Scientist: How does an antibody grip a surface where greasy side chains lie among charges, amides and exposed backbone? Burying the first pays, while burying the others costs unless they find partners. That is the problem posed by this site on a BON domain-containing protein from Sphingobacteriaceae.

The target sequence, possibly one domain of the protein, is: MGLFDQVNKAVVNQQQQNNYGDVLKKAGINIPNLWVQDVDGTLTIAGTVPDMQTAEKAVAALKSQPGVVNVFNLLEMEDLTSKNIKMKVITQSSNLNIRKGPGTDYEIVGKAKHESQVQLIKKMYNDWYYVRTEDGVEGFSSANYLQGI

The starting antibody Fv is: VH: EVQLVESGPALVKPTQTLTLTCSFSGFSLTRIFATVSWIRQPPGKALEWLALIMNLPFEEYITYSSSLKTRLTISKDTSKSQVVLTMTNMDPVDTATYYCARSKINFSENKWSIDLWGRGTLVTVSS VL: QPVLTQPPSASGTPGQRVTISCSGSSSNIGVLGVSWYQQVPGTAPKLLIYGNDERPSGVPDRFSGSKSATSASLAISGLQSEDEADYYCAALDSSGSLRVVFGGGTKLTVL

Computed backbone of the complex, before any changes:
């Protein structure tokens, strides 16, 4: 399911945005670019947070609300491009899949060579990193196969 | 600091394709909902929005002016910190100053604005 | 035809208060509000008011904004000669794909 399909619905559902925004504010959580969608009690939350703890608190606050069955977490941490952080591909022998989304069910858009370096661009809440390979492919890869240099 | 700079040809002949580049510093296009627009202004006339590109977690959201959509293409290159606009089949009526501009959106407070403008680049289309 | 409607001109004398209207719809101003831009001739537009009524740093407090359901107003109190400029309202329209819409602009003359 693409976030794109729901952007116009989120824009016109102002009360839904305001209500969940207020829940987070009351919990002491400020996400200026917050986006929330509720489809039959399954929430999708997106925005930028400073750390994992803030993301966890936000999800917990939303899960405590009446009628919420599940929270699909698309919160991201701050962009790290200016830090120029490099990570090594630590697969046993294979090349590392680079995917369109943060999960193994998303389309592969390229690969990072075994033992090559990638640039860390941003971290997702679910231990997937958005990276740029040595040959310029951008996408998501599992943090399990990346090691800081 | 945060900047936008437009670049491209100052003079284009009718029927040619215009390519404009918006170069950024101080912010990233990989941040969710990061949005850039192209806007033009013919001499002495009103501002006219052309296109936008908005970053989403796994894709880009792109929209165009309805009257110009068949002539416009917008794309981004995050590794170069650039957004590119291409406009085909240029005509003298397309003579204008072209701006790139950044937007901010707050869905939960229902607020949107263009918070940063480039200086603009004049494109003259002359036969 | 601009989607947002502004008067094409406005005028006032130094020290007076001038208002500039912006008429939109439930699909633009009614959803994500309005922002205002000042453009001095020969320069790029500058953000003047965001979030309907908020001023960015460096904008004098004699500029103020307000919004009703689908329309908005920019007010300039204590009018000064340097306020002579073009003023644009803008909004994000959601009636189809998201698009930016501008008013036609208001040329403010300081008499």
């Amino acid at each position: 399911m693409g976030l794109f399909d729901q952007v116009n619905k989120a824009v016109v559902n102002q009360q839904q945005q305001n209500n969940y925004g207020d829940v987070l504010k009351k919990a002491g959580i400020n996400i200026p670019n917050l986006w929330v969608q509720d489809v039959d009690g399954t929430l999708t939350i997106a925005g930028t947070v400073p750390d994992m703890q803030t993301a966890e608190k936000a999800v917990a606050a939303l899960k405590s609300q009446p009628g919420v069955v599940n929270v699909f977490n698309l919160l991201e941490m701050e962009d790290l491009t200016s830090k120029n952080i490099k990570m090594k591909v630590i697969t046993q022998s294979s090349n590392l899949n680079i995917r369109k989304g943060p999960g193994t069910d998303y389309e592969i858009v390229g690969k990072a060579k075994h033992e090559s370096q990638v640039q860390l661009i941003k971290k997702m809440y679910n231990d997937w990193y958005y990276v740029r390979t040595e040959d310029g492919v951008e996408g998501f890869s599992s943090a399990n196969y990346l090691q800081g240099i | 600091e945060v900047q936008l700079v437009e670049s491209g040809p100052a003079l284009v002949k009718p029927t040619q394709t215009l390519t404009l580049t918006c170069s950024f510093s101080g912010f990233s296009l990989t941040r969710i909902f990061a949005t850039v627009s192209w806007i033009r202004q013919p001499p002495g006339k009103a501002l006219e929005w052309l296109a936008l590109i908005m970053n989403l977690p796994f894709e880009e959201y792109i929209t165009y002016s309805s009257s110009l959509k068949t002539r416009l293409t917008i794309s981004k290159d995050t590794s170069k910190s650039q957004v590119v606009l291409t406009m085909t089949n240029m005509d003298p009526v397309d003579t204008a100053t072209y701006y790139c501009a950044r937007s901010k959106i707050n869905f939960s407070e229902n607020k949107w604005s263009i918070d940063l403008w480039g200086r603009g680049t004049l494109v003259t289309v002359s036969s | 035809q601009p989607v947002l409607t502004q008067p094409p001109s406005a005028s006032g004398t130094p020290g007076q208060r001038v208002t500039i209207s912006c008429s939109g719809s439930s699909s633009n101003i009614g959803v994500l509000g309005v922002s205002w831009y000042q453009q001095v001739p020969g320069t790029a537009p500058k953000l003047l008011i965001y979030g309907n009524d908020e001023r960015p740093s460096g904008v004098p407090d004699r500029f103020s904004g307000s919004k009703s359901a689908t329309s908005a107003s920019l007010a300039i109190s204590g009018l000064q000669s340097e306020d002579e400029a073009d003023y644009y309202c803008a909004a994000l329209d959601s009636s189809g794909s998201l698009r930016v819409v501008f008013g036609g602009g208001t040329k403010l003359t300081v008499l």

HC and LC mark the binder's heavy and light chains, each numbered sequentially rather than by an antibody scheme.

Colleague: All the structures and outcomes here are model predictions, untested by experiment. Each variant is built on the running best and compared with it.

Scientist: What does HC E109W do, in CDR-H3?

Colleague: It ranks better and becomes the running best. The glutamate forms a salt bridge with target K25, whereas tryptophan lies against target G21 and L34. Glycine leaves room on a helix face, and covering it with a broad ring probably repays the loss of an ion pair.

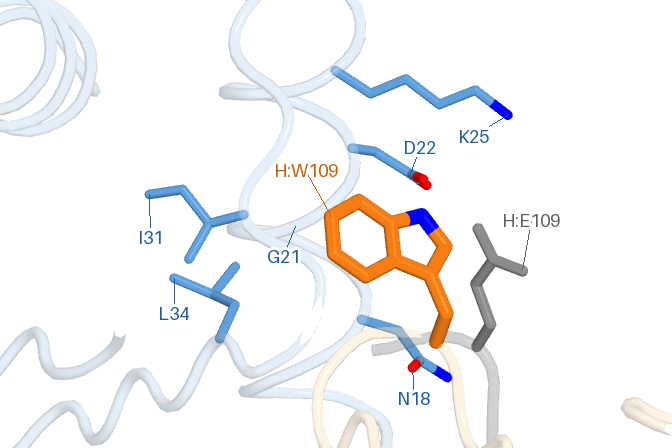
HC E109W near target G21, K25 and L34, with the old side chain gray, the new one orange and target residues blue. Throughout, dashed lines are the polar contacts of just the one model drawn; only those that persist from model to model count as bonds in the text.

Scientist: And next door, HC N110G?

Colleague: The ranking is essentially unchanged, so asparagine stays. It touches target Q14 and hydrogen-bonds to N18, while glycine only grazes Q14. That bond may be worth little because water can satisfy these amides about as well.

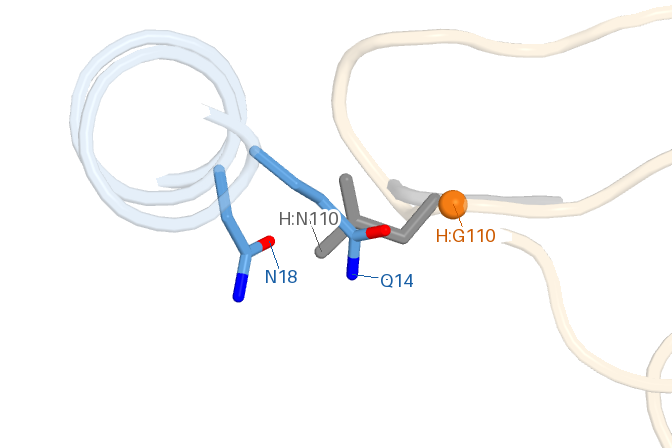
HC N110G beside target Q14 and N18.

Scientist: What about LC G96A, in CDR-L3?

Colleague: This is predicted to boost binding, and it is carried forward. Both residues make a backbone hydrogen bond to target N8, so the local contact doesn't explain the gain. Elsewhere, HC F33 reaches target A46, and HC N106 and F107 engage target L34. Alanine may restrain the loop and help its neighbors settle.

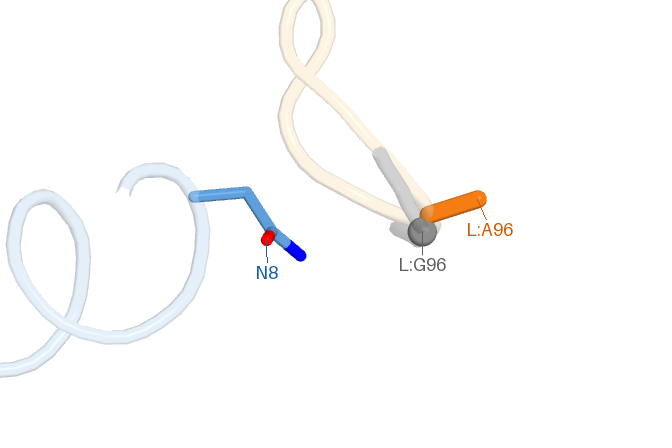
LC G96A beside target N8.

Scientist: How does HC I32L fare, in CDR-H1?

Colleague: It underperforms in silico and is dropped. Leucine retains the backbone bonds to target N33 and E76 and the contact with A46 and G47, but no longer rests against E76. HC R31 also loses its hydrogen bond to target T48. The two side chains are isomers, so shape is the likely cause: isoleucine branches nearer the backbone.

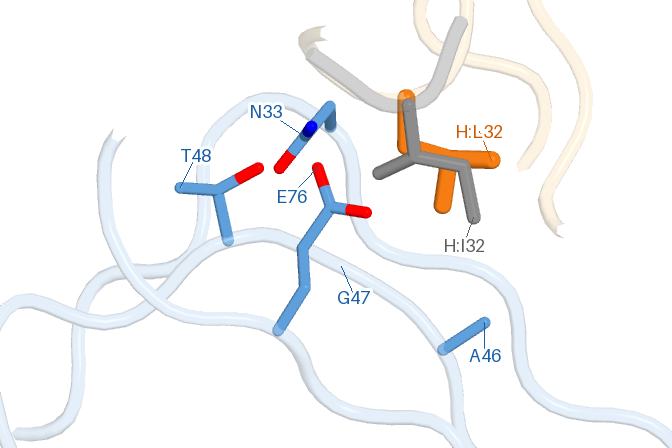
HC I32L among target N33, A46, G47, T48 and E76.

Scientist: Back in CDR-H3, what happens with HC N106S?

Colleague: It is predicted to be tolerated, without displacing the running best. Asparagine hydrogen-bonds to the backbone of target I31 and P32 and leans on P32 and L34. The shorter serine just brushes P32, and nearby bonds to target L34 and V36 disappear too. The contacts don't explain why these losses cost so little.

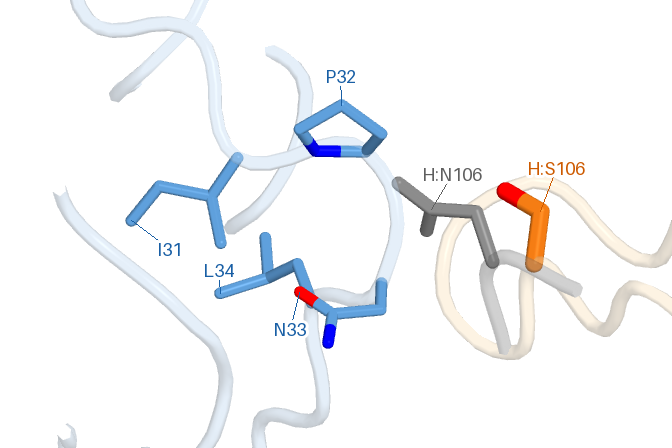
HC N106S near target I31, P32, N33 and L34.

Scientist: Suppose two positions change together, HC S108A+W109E?

Colleague: That variant is expected to be a weaker binder and is set aside. S108 pairs backbone to backbone with target L34 and hydrogen-bonds to the backbone of V36, while alanine makes only glancing contacts. W109, which in the running best covers target G21, K25 and L34 and hydrogen-bonds to D22, gives way to a salt bridge with K25. This pair alone can't tell us which loss matters.

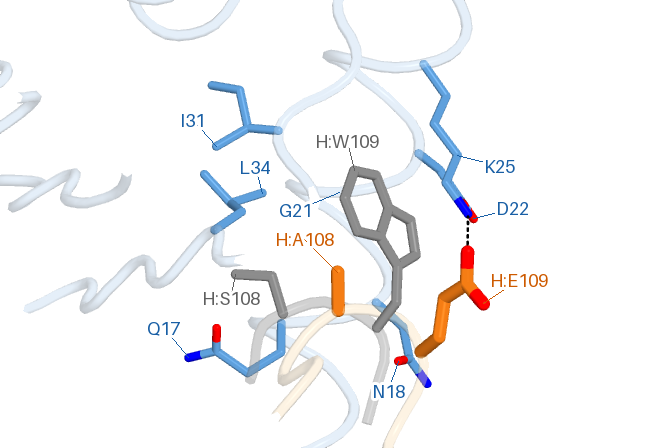
HC S108A+W109E near target N18, G21, D22, K25 and L34.

Scientist: Then what does HC W109E do by itself?

Colleague: It ranks worse, so tryptophan remains. The salt bridge to target K25 again replaces the ring's broad contact, and HC N106 loses its bonds to the target backbone. Glutamate may also sit uneasily near target D22. The reversal is harmful without S108A, whose own effect remains unknown.

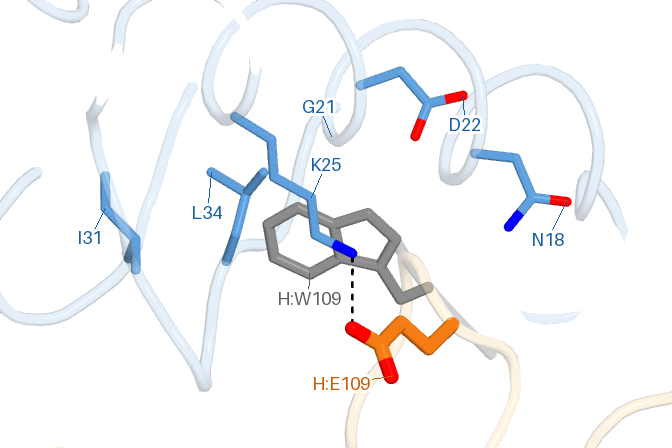
HC W109E beside target G21, D22, K25 and L34.

Scientist: HC F107Y adds just a hydroxyl. What follows?

Colleague: The substitution is predicted to diminish binding and isn't kept. Phenylalanine nestles against target V11 and W35, its backbone paired with L34. In the shifted pose, tyrosine lies against target K25 and pairs with P32, while HC W109 moves over to V11. Perhaps the original nonpolar niche has no room or partner for a hydroxyl.

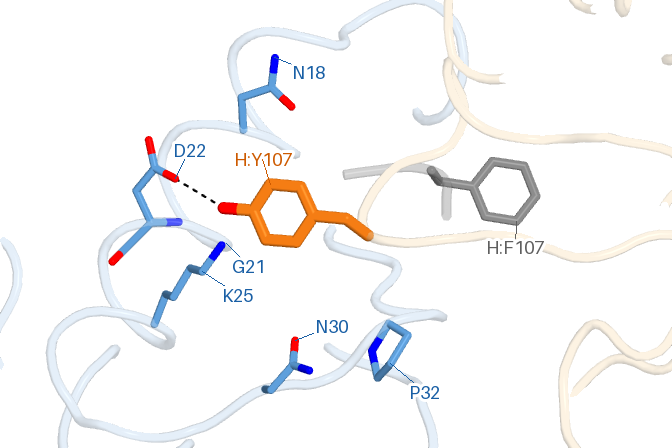
HC F107Y, with the old binder laid onto the new pose, near target G21, D22, K25 and P32.

Scientist: What is the effect of LC L98G, in CDR-L3?

Colleague: It is predicted to be severely damaging, and leucine is retained. Leucine covers target V7, N8 and V11 along a helix, whereas glycine hardly reaches N8. HC F33 also loses touch with target F4 and N33. Removing the side chain probably leaves a hydrophobic gap and loosens the loop.

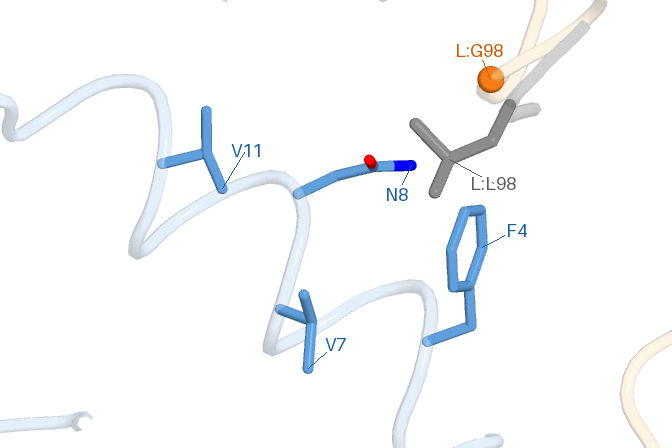
LC L98G facing target F4, V7, N8 and V11.

Scientist: How about HC I32V+F58I, spanning CDR-H1 and CDR-H2?

Colleague: The pair outperforms the running best in silico and takes its place. Valine gives up target A46 but keeps the backbone bonds and the contact with G47 and E76, possibly because it shares isoleucine's branching. At HC 58, phenylalanine spreads over target L74, K100, G101, P102, Y106 and F140, while isoleucine keeps only P102 and Y106. Smaller side chains may let the loops seat more comfortably, but the contacts don't show why, and neither substitution can be credited alone.

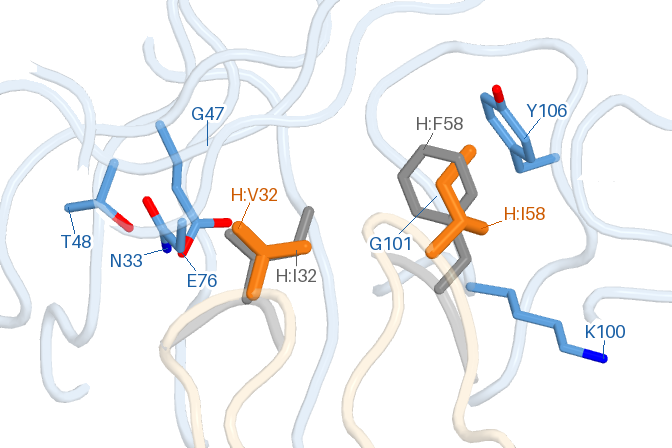
HC I32V+F58I with target N33, G47, E76, K100, G101 and Y106.

Scientist: What comes of HC F33Y+LC S94F?

Colleague: This variant ranks far worse and is discarded. HC F33, in CDR-H1, sits among target F4, N33, W35 and A46, and LC S94, in CDR-L3, makes a backbone bond to target N8. With the substitutions, the antibody docks differently: tyrosine touches target L74 and hydrogen-bonds to its backbone, while the new phenylalanine meets target W35 and T44. Either the added hydroxyl or the added ring could be responsible.

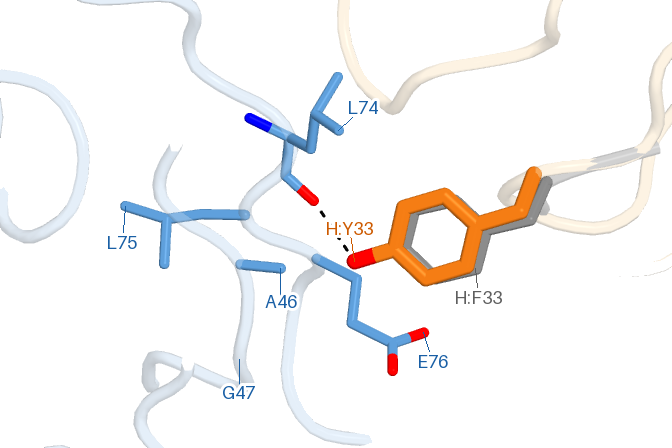
HC F33Y, with the old binder laid onto the new pose, near target A46, G47, L74 and E76.

Scientist: And HC Y61I, in CDR-H2?

Colleague: A weaker binder is expected, so tyrosine stays. Tyrosine touches target V7, and isoleucine touches both V7 and F4. However, HC N106 loses its bond to target I31, HC S108 its packing against target L34, and LC V31 its contact with target V12. A local gain may come at the price of a poorer fit elsewhere.

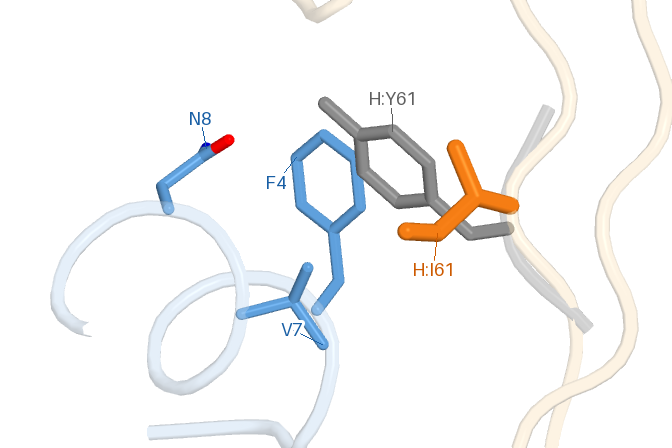
HC Y61I near target F4, V7 and N8.

Scientist: What does a larger residue do at HC 105 in CDR-H3, with I105W?

Colleague: It underperforms badly in silico and goes no further. Both side chains merely skim target P32 and N33, so the ring adds no real contact. Meanwhile HC V32 and F33 lose their hold on target N33, and HC I58 leaves target Y106. I would infer that the bulk disturbs neighboring loops.

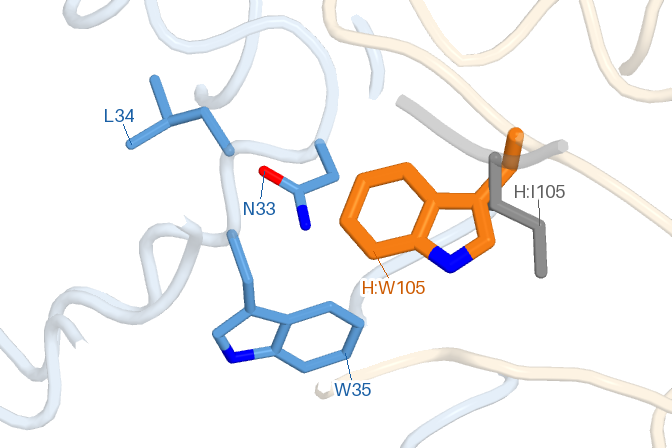
HC I105W near target N33, L34 and W35.

Scientist: And HC S113A, further along that loop?

Colleague: The prediction is neutral, and the running best stands. Neither serine nor alanine makes lasting contact with the target, and the hydroxyl seems to matter little to the loop itself.

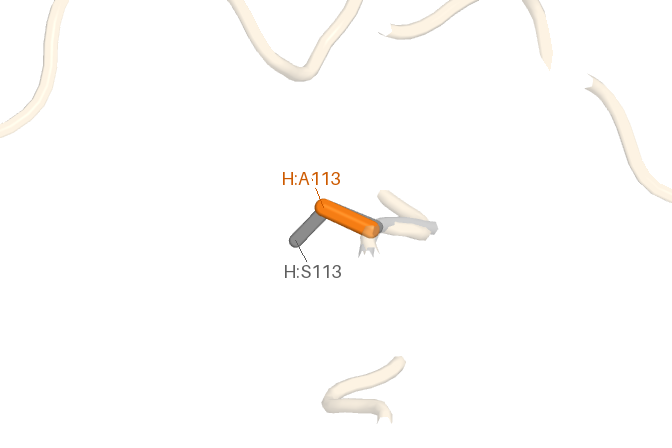
HC S113A, with no target residue close enough to be drawn.

Scientist: What happens with HC P57L, in CDR-H2?

Colleague: It ranks far worse and is not adopted. Proline rests against target F4 and L74. With leucine, the complex has no reliable predicted arrangement, so its contacts can't be interpreted. Proline's ring may hold the loop in a shape that hydrophobicity alone can't supply.

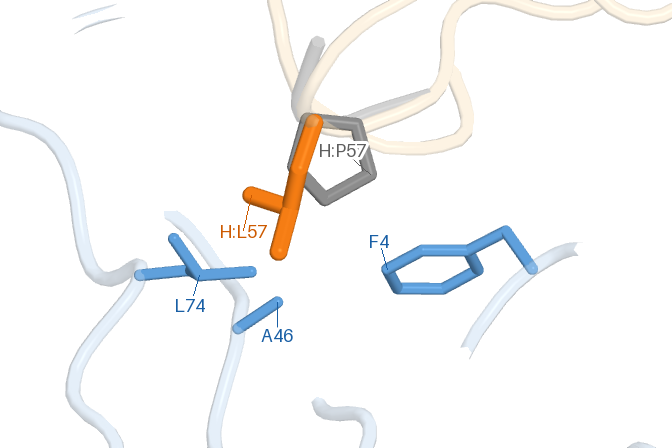
HC P57L, with the variant laid onto the earlier design's pose, near target F4, A46 and L74.

Scientist: Which design comes out best overall?

Colleague: The one carrying HC I32V+F58I+E109W and LC G96A. It ranks far better than the start, although confidence in its predicted interface is only moderate.

Its sequence is: VH: EVQLVESGPALVKPTQTLTLTCSFSGFSLTRVFATVSWIRQPPGKALEWLALIMNLPIEEYITYSSSLKTRLTISKDTSKSQVVLTMTNMDPVDTATYYCARSKINFSWNKWSIDLWGRGTLVTVSS VL: QPVLTQPPSASGTPGQRVTISCSGSSSNIGVLGVSWYQQVPGTAPKLLIYGNDERPSGVPDRFSGSKSATSASLAISGLQSEDEADYYCAALDSSASLRVVFGGGTKLTVL

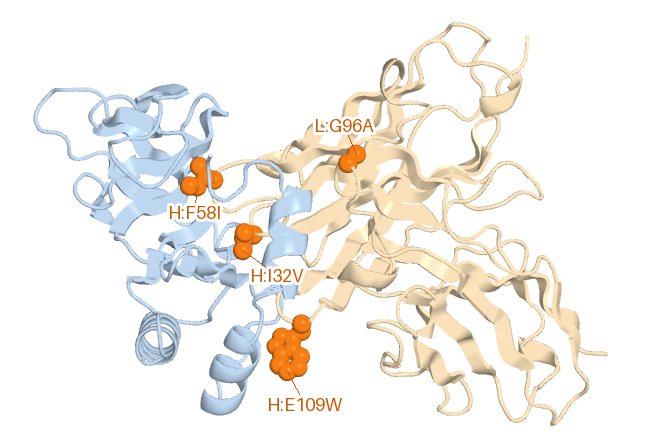
The whole final complex, with the target pale blue, the binder pale orange and side chains that differ from the start as orange spheres.

Scientist: So what does this target want from a binder?

Colleague: The predictions favor well-fitted nonpolar contact. That means tryptophan rather than glutamate at HC 109 over target G21, D22 and K25, phenylalanine at HC 107 against target V11 and W35, leucine at LC 98 on the helix bearing target V7, and proline at HC 57 by target F4 and L74. They also favor alanine at LC 96 and, as a pair, valine at HC 32 with isoleucine at HC 58.

HC F33 lies against target F4 and W35, and HC S108 bonds to the target backbone, though neither was changed alone. HC S28 and T30 hydrogen-bond to target D79 but were never varied. HC 106, 110 and 113 each accept a smaller residue.

The predictions argue against stripping the side chain from LC 98, replacing HC P57 with leucine, putting tryptophan at HC 105, adding a hydroxyl at HC 107, and combining HC F33Y with LC S94F. Even leucine at HC 32 and isoleucine at HC 61 are disfavored, which suggests that a greasy side chain helps here only when its shape fits.